# Antibody Fv variants against Virulence-associated protein I

Target, bacterial Virulence-associated protein I: MSIPAGKNEMPAIHPGEILREEYLKPMGLSAHALAKALHVSPSRINEIVREQRGITADTALRLVRYFGGDAQSWLNMQTAYDLKMAEQDKQSINIIIPLSTDARNVEL

Starting Fv, with the heavy chain (HC) and light chain (LC) each numbered sequentially: VH: QVQLVQSGAEVKKPGSSVKVSCKASGGYDRRLRIHWVRQAPGQGLEYLGYISPYFGMFNYNEKFKGRVTITADKSTSTAYMELSSLRSEDTAVYYCARGETDDGTISIDYWGQGTMVTVSS VL: DVVMTQSPLSLPVTLGQPASISCRSSQSLLRSGGINLLYWFQQRPGQSPRRLIYKASERYSGVPDRFSGSGSGTDFTLKISRVEAEDVGVYYCMQTRTLIPTFGQGTKLEIK

This is the structural model for those sequences.
């Protein structure tokens, strides 16, 4: 499912894209070198930059310690991504009847 | 095509703060950065920091950390730079500038007109 | 910190003659993939800076072809093949190899 073109709507953006494209590439820093600097496994960083793993609070704090900035910004990106991805696959959500229309609870 | 319009000149006393605004005509996208650079009279350019307004990602030159705050309002396409605990050495023209990150290259492409901030007693 | 050192700091030139401005960085600006993260800006008297060169040698659209950039690693040069009156101003190099960019001190180009 894709976001409609022509409305300036952005596609879902994984934090790994930002880490790769705005931090690692400009600085010529490999995922392996970053993992060493952050004292985490190379697989954690590799999976993040491949957009296969999210940013946790622990990872965000380590990134901010190393690069500066604000951990909340990383987590806000992750939350926004998770919501966009969940909205694209809403089958299990759409079976929920909104309370405003749920006839099963009329006696409250 | 892209215009950056900054707030007007300011005269400030030592110890006070200044907040300079920078409105972009083109809106904000995910790869856009707003940079802040200053230039003291007769001196060169000095980088203060940046913000990526779409996500609120920011960073500061260590020299100004603790005194500078850079923010943005996506709804008005306006970025702000606030410098506190002003000294006479902070007298400068403050520029905002816009650039994109593309293929691992970070650029500074368009500059605002500058805002003169004068700190005097 | 990456220190950017320009020379000369003042460059008087006769109209129509070439000019050459050197920029040296304290660390290599060469990224993997062969890209040098070095930029040149021009600031005419009383104006905001304007972009000239990116990736050490690439001119932005609208920049006259008398401007050229060269160099790699730590040593870079901006050349103006024939100086015109409108070229008067201060020229800055800038690096983005680090997360926080740094500028050279500037080179003031003047007409003799």

All structures and binding effects here are model predictions, and experiments could show something different.

## 1. HC G104N

HC G104N, in CDR-H3, ranks better than the starting design and becomes the current lead. The glycine only grazes target E21, K25 and P26, and the asparagine is similarly loose against K25 and P26, so local contacts do not explain the gain. Elsewhere, HC F55 reaches target E22 and HC N59 hydrogen-bonds to the backbone of target G69, while HC R31 loses its salt bridge to target E17.

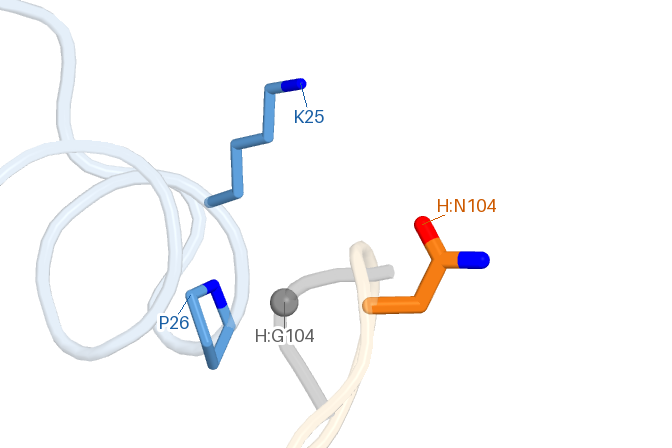
HC G104N beside target K25 and P26, with the old binder laid onto the new pose, the old residue in gray, the new in orange and the target's in blue. These views use one predicted model apiece and draw its polar contacts as dashes; only those that persist from model to model count as bonds in the text.

## 2. HC S52M

HC S52M, in CDR-H2, gives a large predicted gain and is carried forward. The serine has no lasting contact with the target, whereas methionine lies against the helical target residues E22 and Y23. Its long, flexible, nonpolar side chain probably fills space that serine cannot reach. HC R31 also gains a salt bridge to target E22 and a hydrogen bond to the backbone of target E21, and the acidic HC D103 no longer sits close to the like charge of E21.

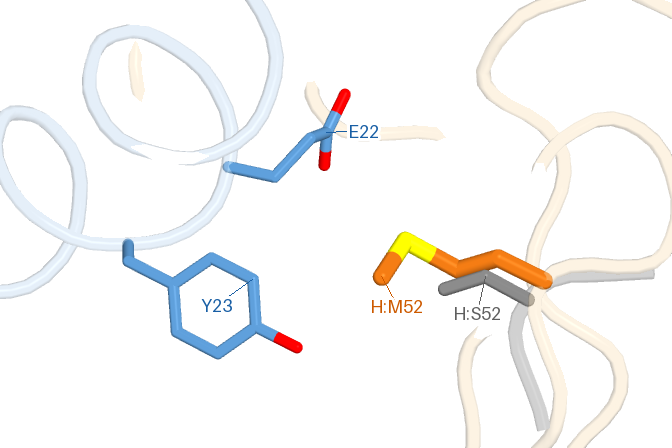
HC S52M with target E22 and Y23.

## 3. HC D29S and HC F55Y

The variant combining HC D29S in CDR-H1 with HC F55Y in CDR-H2 is favored by the calculation, and both edits join the current lead. HC position 29 does not engage the target with either residue. At HC 55, tyrosine keeps the ring's contacts with target I13, I18 and E22, adds M77 and hydrogen-bonds to E17, while HC M57 loses touch with M77. The new hydroxyl is a plausible source of the gain, but this variant does not separate the edits.

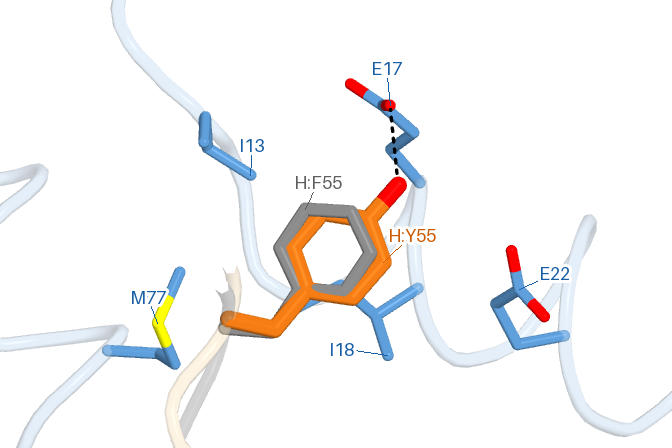
HC F55Y among target I13, E17, I18, E22 and M77.

## 4. LC T98V

LC T98V, in CDR-L3, is predicted to be harmless but brings no gain, so the current lead keeps threonine. Neither side chain holds a contact with the target, which may be why exchanging a hydroxyl for a methyl group matters so little.

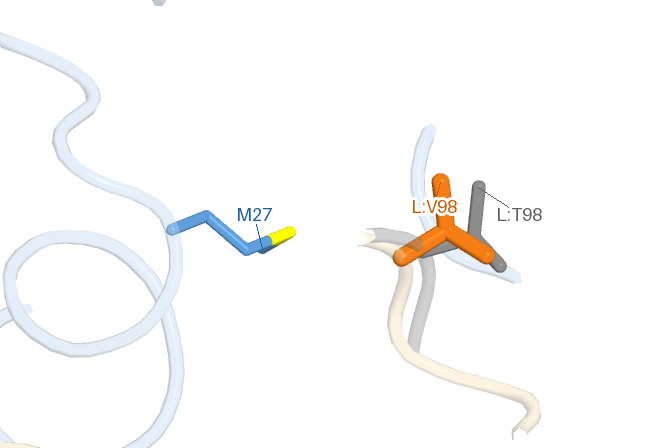
LC T98V, shown with target M27.

## 5. LC G33D

With LC G33D in CDR-L1, the variant ranks about level with the current lead and is not kept. Like the glycine, the aspartate stays clear of the target, so its charge has no direct partner there. HC M57 regains contact with target M77, a shift that brings no evident benefit.

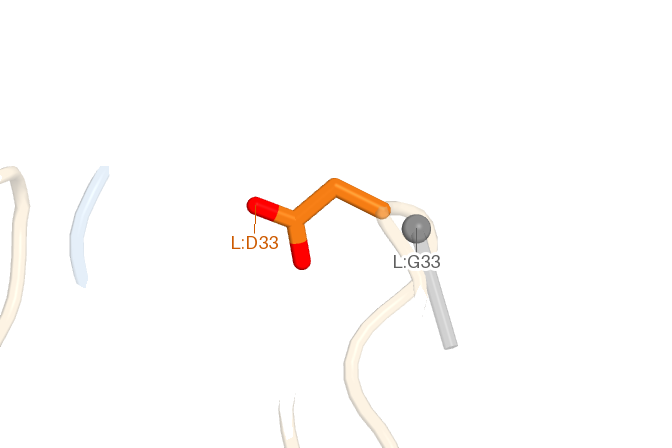
LC G33D, with no target residue near enough to draw.

## 6. HC Y55F and HC M57L

Together, the CDR-H2 edits HC Y55F and HC M57L give a predicted loss, and both are dropped. Phenylalanine still meets target I13, I18 and M77, but loses the hydrogen bond to E17 and the contact with E22. Leucine at HC 57 stays against target S73 and W74 and trades I18 for M77. The result agrees with a useful hydroxyl at HC 55, although the branched leucine could also contribute to the loss.

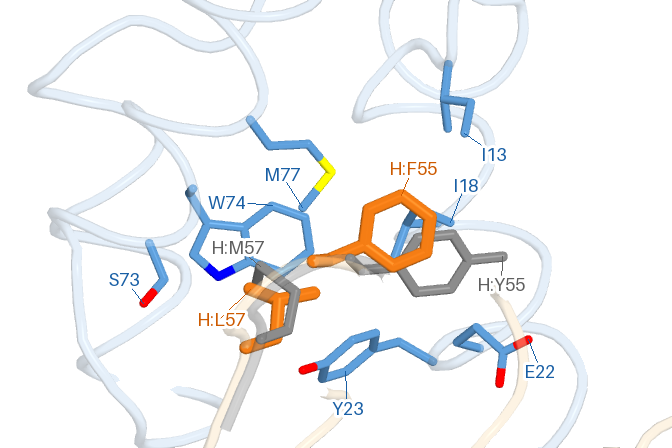
HC Y55F and HC M57L with target I13, I18, E22, Y23, S73, W74 and M77.

## 7. HC R30H and HC R33Y

Pairing HC R30H with HC R33Y in CDR-H1 ranks far worse, and the current lead stands. HC R30 rests on target I13 and forms a salt bridge with target E17, whereas histidine only brushes target M10. HC R33 holds target E22 through a salt bridge and a hydrogen bond to its backbone. Tyrosine still touches and hydrogen-bonds to that glutamate but cannot pair with its charge. Removing positive charge opposite an acidic helix is a likely cause, though each edit's share is unknown.

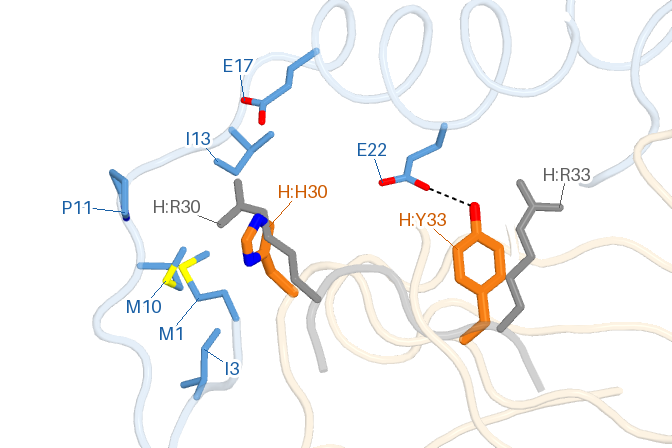
HC R30H and HC R33Y with target residues including M10, I13, E17 and E22.

## 8. HC R31Y

HC R31Y, in CDR-H1, is computed to be unfavorable and is set aside. The arginine forms salt bridges with target E21 and E22 and hydrogen-bonds to the E21 backbone. Tyrosine instead leans on target E22 and hydrogen-bonds to target E17, while HC Y55 loses its own contact with E22. A neutral ring seems a poor substitute for a positive group between neighboring glutamates, even when it finds a new polar partner.

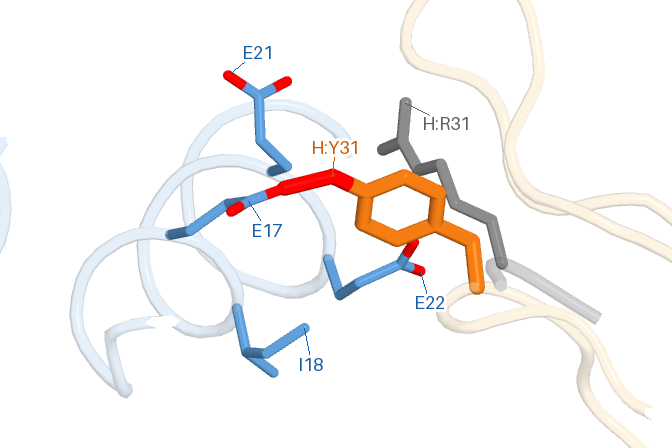
HC R31Y facing target E17, I18, E21 and E22.

## 9. HC Y54F

The calculation is indifferent to HC Y54F in CDR-H2, and the tyrosine stays. Phenylalanine keeps the contact with target M10, in the loop before the acidic helix, and gives up target I13. Neither that I13 contact nor the hydroxyl appears to matter much at this position.

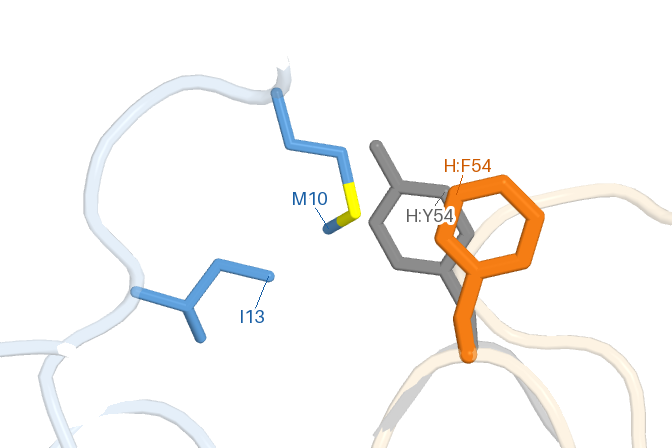
HC Y54F next to target M10 and I13.

## 10. HC M52L and HC M57L

The variant with HC M52L and HC M57L, both in CDR-H2, ranks worse and is not carried forward. At HC 52, methionine's close fit against target E22 and Y23 gives way to glancing contact with I18 and E22. Leucine at HC 57 again swaps target I18 for M77, and HC Y55 comes away from target E22. Leucine may lack the reach needed at HC 52, but HC M57L is present in both this variant and variant 6, so it could share the blame.

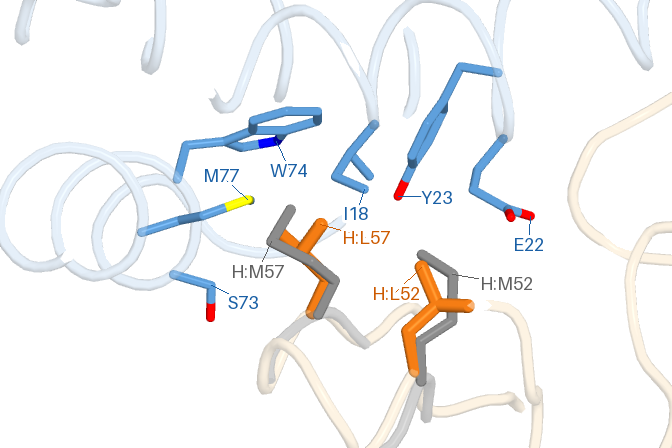
HC M52L and HC M57L with target I18, E22, Y23, S73, W74 and M77.

## 11. HC Y55K

HC Y55K, in CDR-H2, is predicted to be very harmful, so the current lead retains tyrosine. Lysine forms salt bridges with target E17 and E22 and still touches I13 and I18, but no longer reaches M77. Meanwhile, HC R31 loses its salt bridge to target E22, and the backbone hydrogen bond to target S73 passes from HC G56 to HC F58. This partly nonpolar site seems to need a ring more than a charge, and lysine may also compete with HC R31 for the same glutamate.

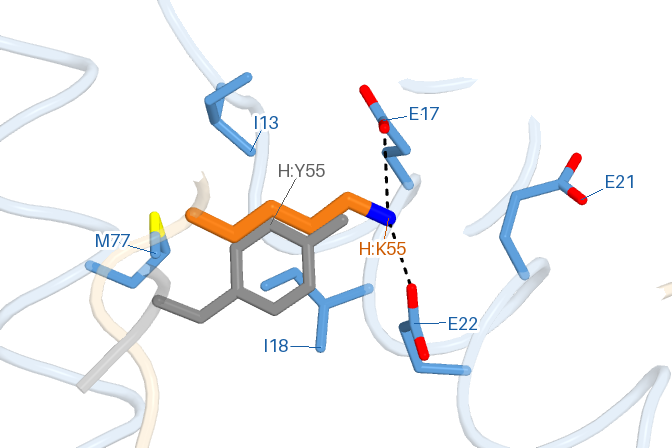
HC Y55K among target I13, E17, I18, E21, E22 and M77.

## 12. HC G56Q

HC G56Q, in CDR-H2, leaves the ranking essentially unchanged and is not adopted. Both residues hydrogen-bond to target S73 through their backbone. That interaction needs no particular side chain, which probably explains why glutamine is tolerated without adding anything.

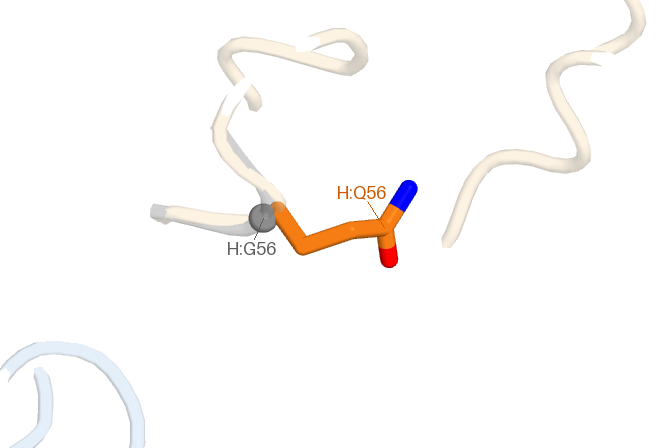
HC G56Q, with no target residue within drawing range.

## 13. HC R30F

HC R30F, in CDR-H1, is computed to be neutral, and the arginine remains. The salt bridge to target E17 and the contact with target I13 disappear, and the ring settles against target M10 and P11. New nonpolar contact may offset the lost charge pair, or that pair may be worth little. Since HC 30 can do without arginine, suspicion in variant 7 shifts toward HC R33Y, although histidine there lacks the packing that phenylalanine finds.

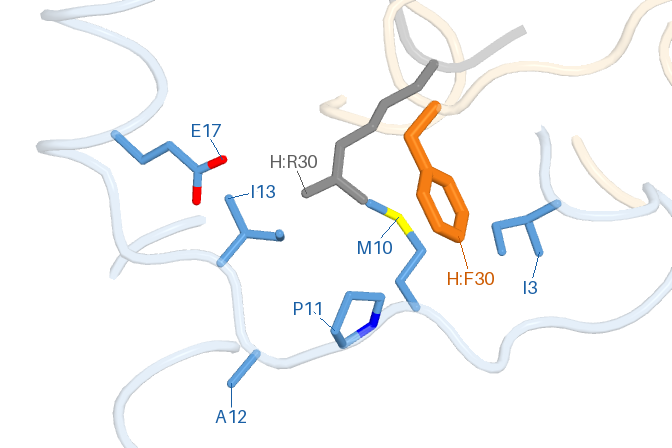
HC R30F with target I3, M10, P11, A12, I13 and E17.

## 14. HC Y55I and LC R31Q

The combination of HC Y55I in CDR-H2 and LC R31Q in CDR-L1 is disfavored by the calculation, and neither edit is kept. Isoleucine retains target I18 and M77 but loses I13, E22 and the hydrogen bond to E17. LC R31 runs along target P26, M27 and G28 and hydrogen-bonds to the P26 backbone, whereas glutamine touches only G28, bonding to its backbone. LC R97 also loses its hydrogen bond to the backbone of target M27. Both edited positions give up contact, so either could account for the loss.

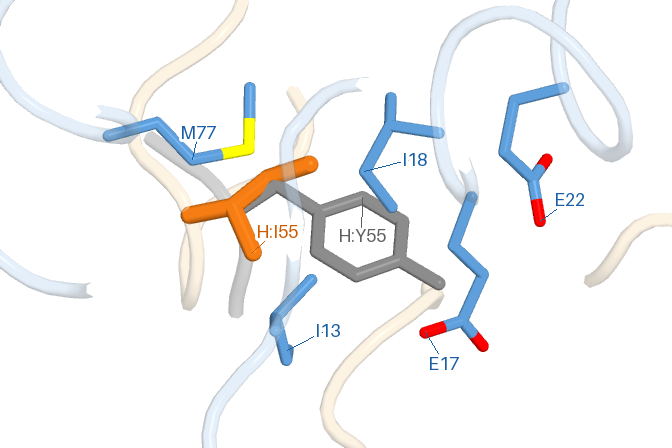
HC Y55I with target I13, E17, I18, E22 and M77.

## 15. LC R31Y

A predicted loss follows from LC R31Y in CDR-L1, leaving the current lead unchanged. Tyrosine lies over target M27, G28 and L29, giving up both the packing and the backbone hydrogen bond at target P26. Arginine may suit this helix end because it can reach an exposed carbonyl and donate a hydrogen bond. The heavy chain shifts too: HC N104 gains a backbone hydrogen bond with target K25, but HC R31 loses its salt bridge to target E22 and HC G56 its bond to target S73.

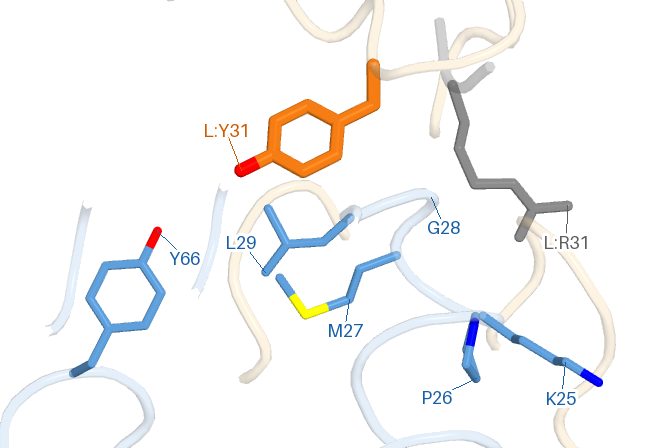
LC R31Y with target K25, P26, M27, G28, L29 and Y66.

## 16. LC R31W

LC R31W, at the same CDR-L1 position, ranks worse than the current lead and is discarded. Tryptophan contacts target M27 and L29 but leaves P26 and G28, and the heavy chain contacts change just as in variant 15. Glutamine, tyrosine and tryptophan all lose target P26, which suggests that arginine's hold there is worth more than added aromatic surface.

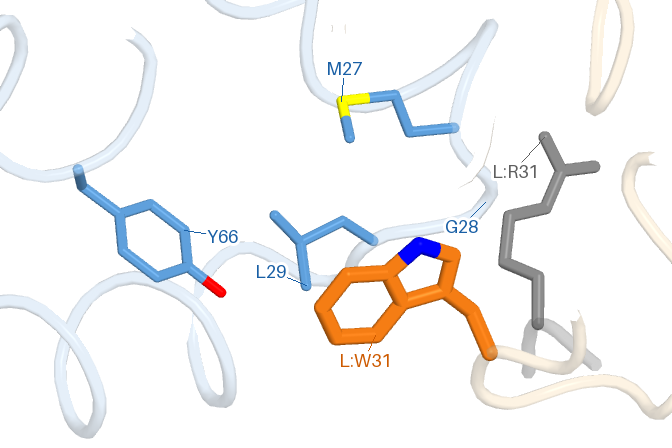
LC R31W with target M27, G28, L29 and Y66, the old binder laid onto the new pose.

## The best-ranked design

Variant 3 is the overall best, carrying HC D29S, S52M, F55Y and G104N with an unchanged light chain. It ranks far better than the start, and its interface is predicted with confidence.

Final sequence: VH: QVQLVQSGAEVKKPGSSVKVSCKASGGYSRRLRIHWVRQAPGQGLEYLGYIMPYYGMFNYNEKFKGRVTITADKSTSTAYMELSSLRSEDTAVYYCARGETDDNTISIDYWGQGTMVTVSS VL: DVVMTQSPLSLPVTLGQPASISCRSSQSLLRSGGINLLYWFQQRPGQSPRRLIYKASERYSGVPDRFSGSGSGTDFTLKISRVEAEDVGVYYCMQTRTLIPTFGQGTKLEIK

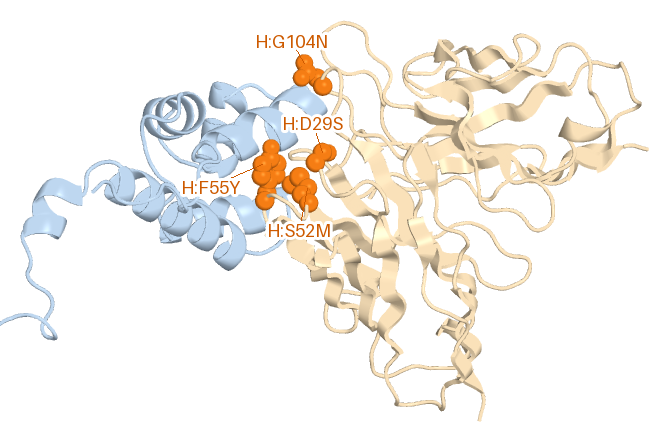
The whole final complex, with the target in pale blue, the binder in pale orange and the side chains that differ from the start as orange spheres.

## What this target wants from a binder

The predictions favor a CDR-H2 that fits closely against the target surface formed by I13, I18, E22, Y23 and M77. A long, flexible nonpolar side chain at HC 52 has the clearest support, with methionine giving the largest predicted gain. At HC 55 they favor tyrosine, which combines ring packing with a hydrogen bond to target E17, though its edge over phenylalanine rests on paired edits. Methionine is the safer choice at HC 57, and asparagine is preferred to glycine at HC 104 for reasons the contacts leave unclear.

Around this core, the calculation favors arginine at HC 31, facing target E21 and E22, and at LC 31, facing the backbone of target P26. Arginine at HC 33, also paired with target E22, is probably worth keeping. There is more freedom at HC 30, 54 and 56 and at LC 33 and 98, where the single edits tried are computed to be neutral.

The predictions argue against lysine at HC 55, despite its new salt bridges, and against aromatic replacements for HC R31 or LC R31. Less conclusively, they disfavor branched aliphatic side chains at HC 52, 55 and 57.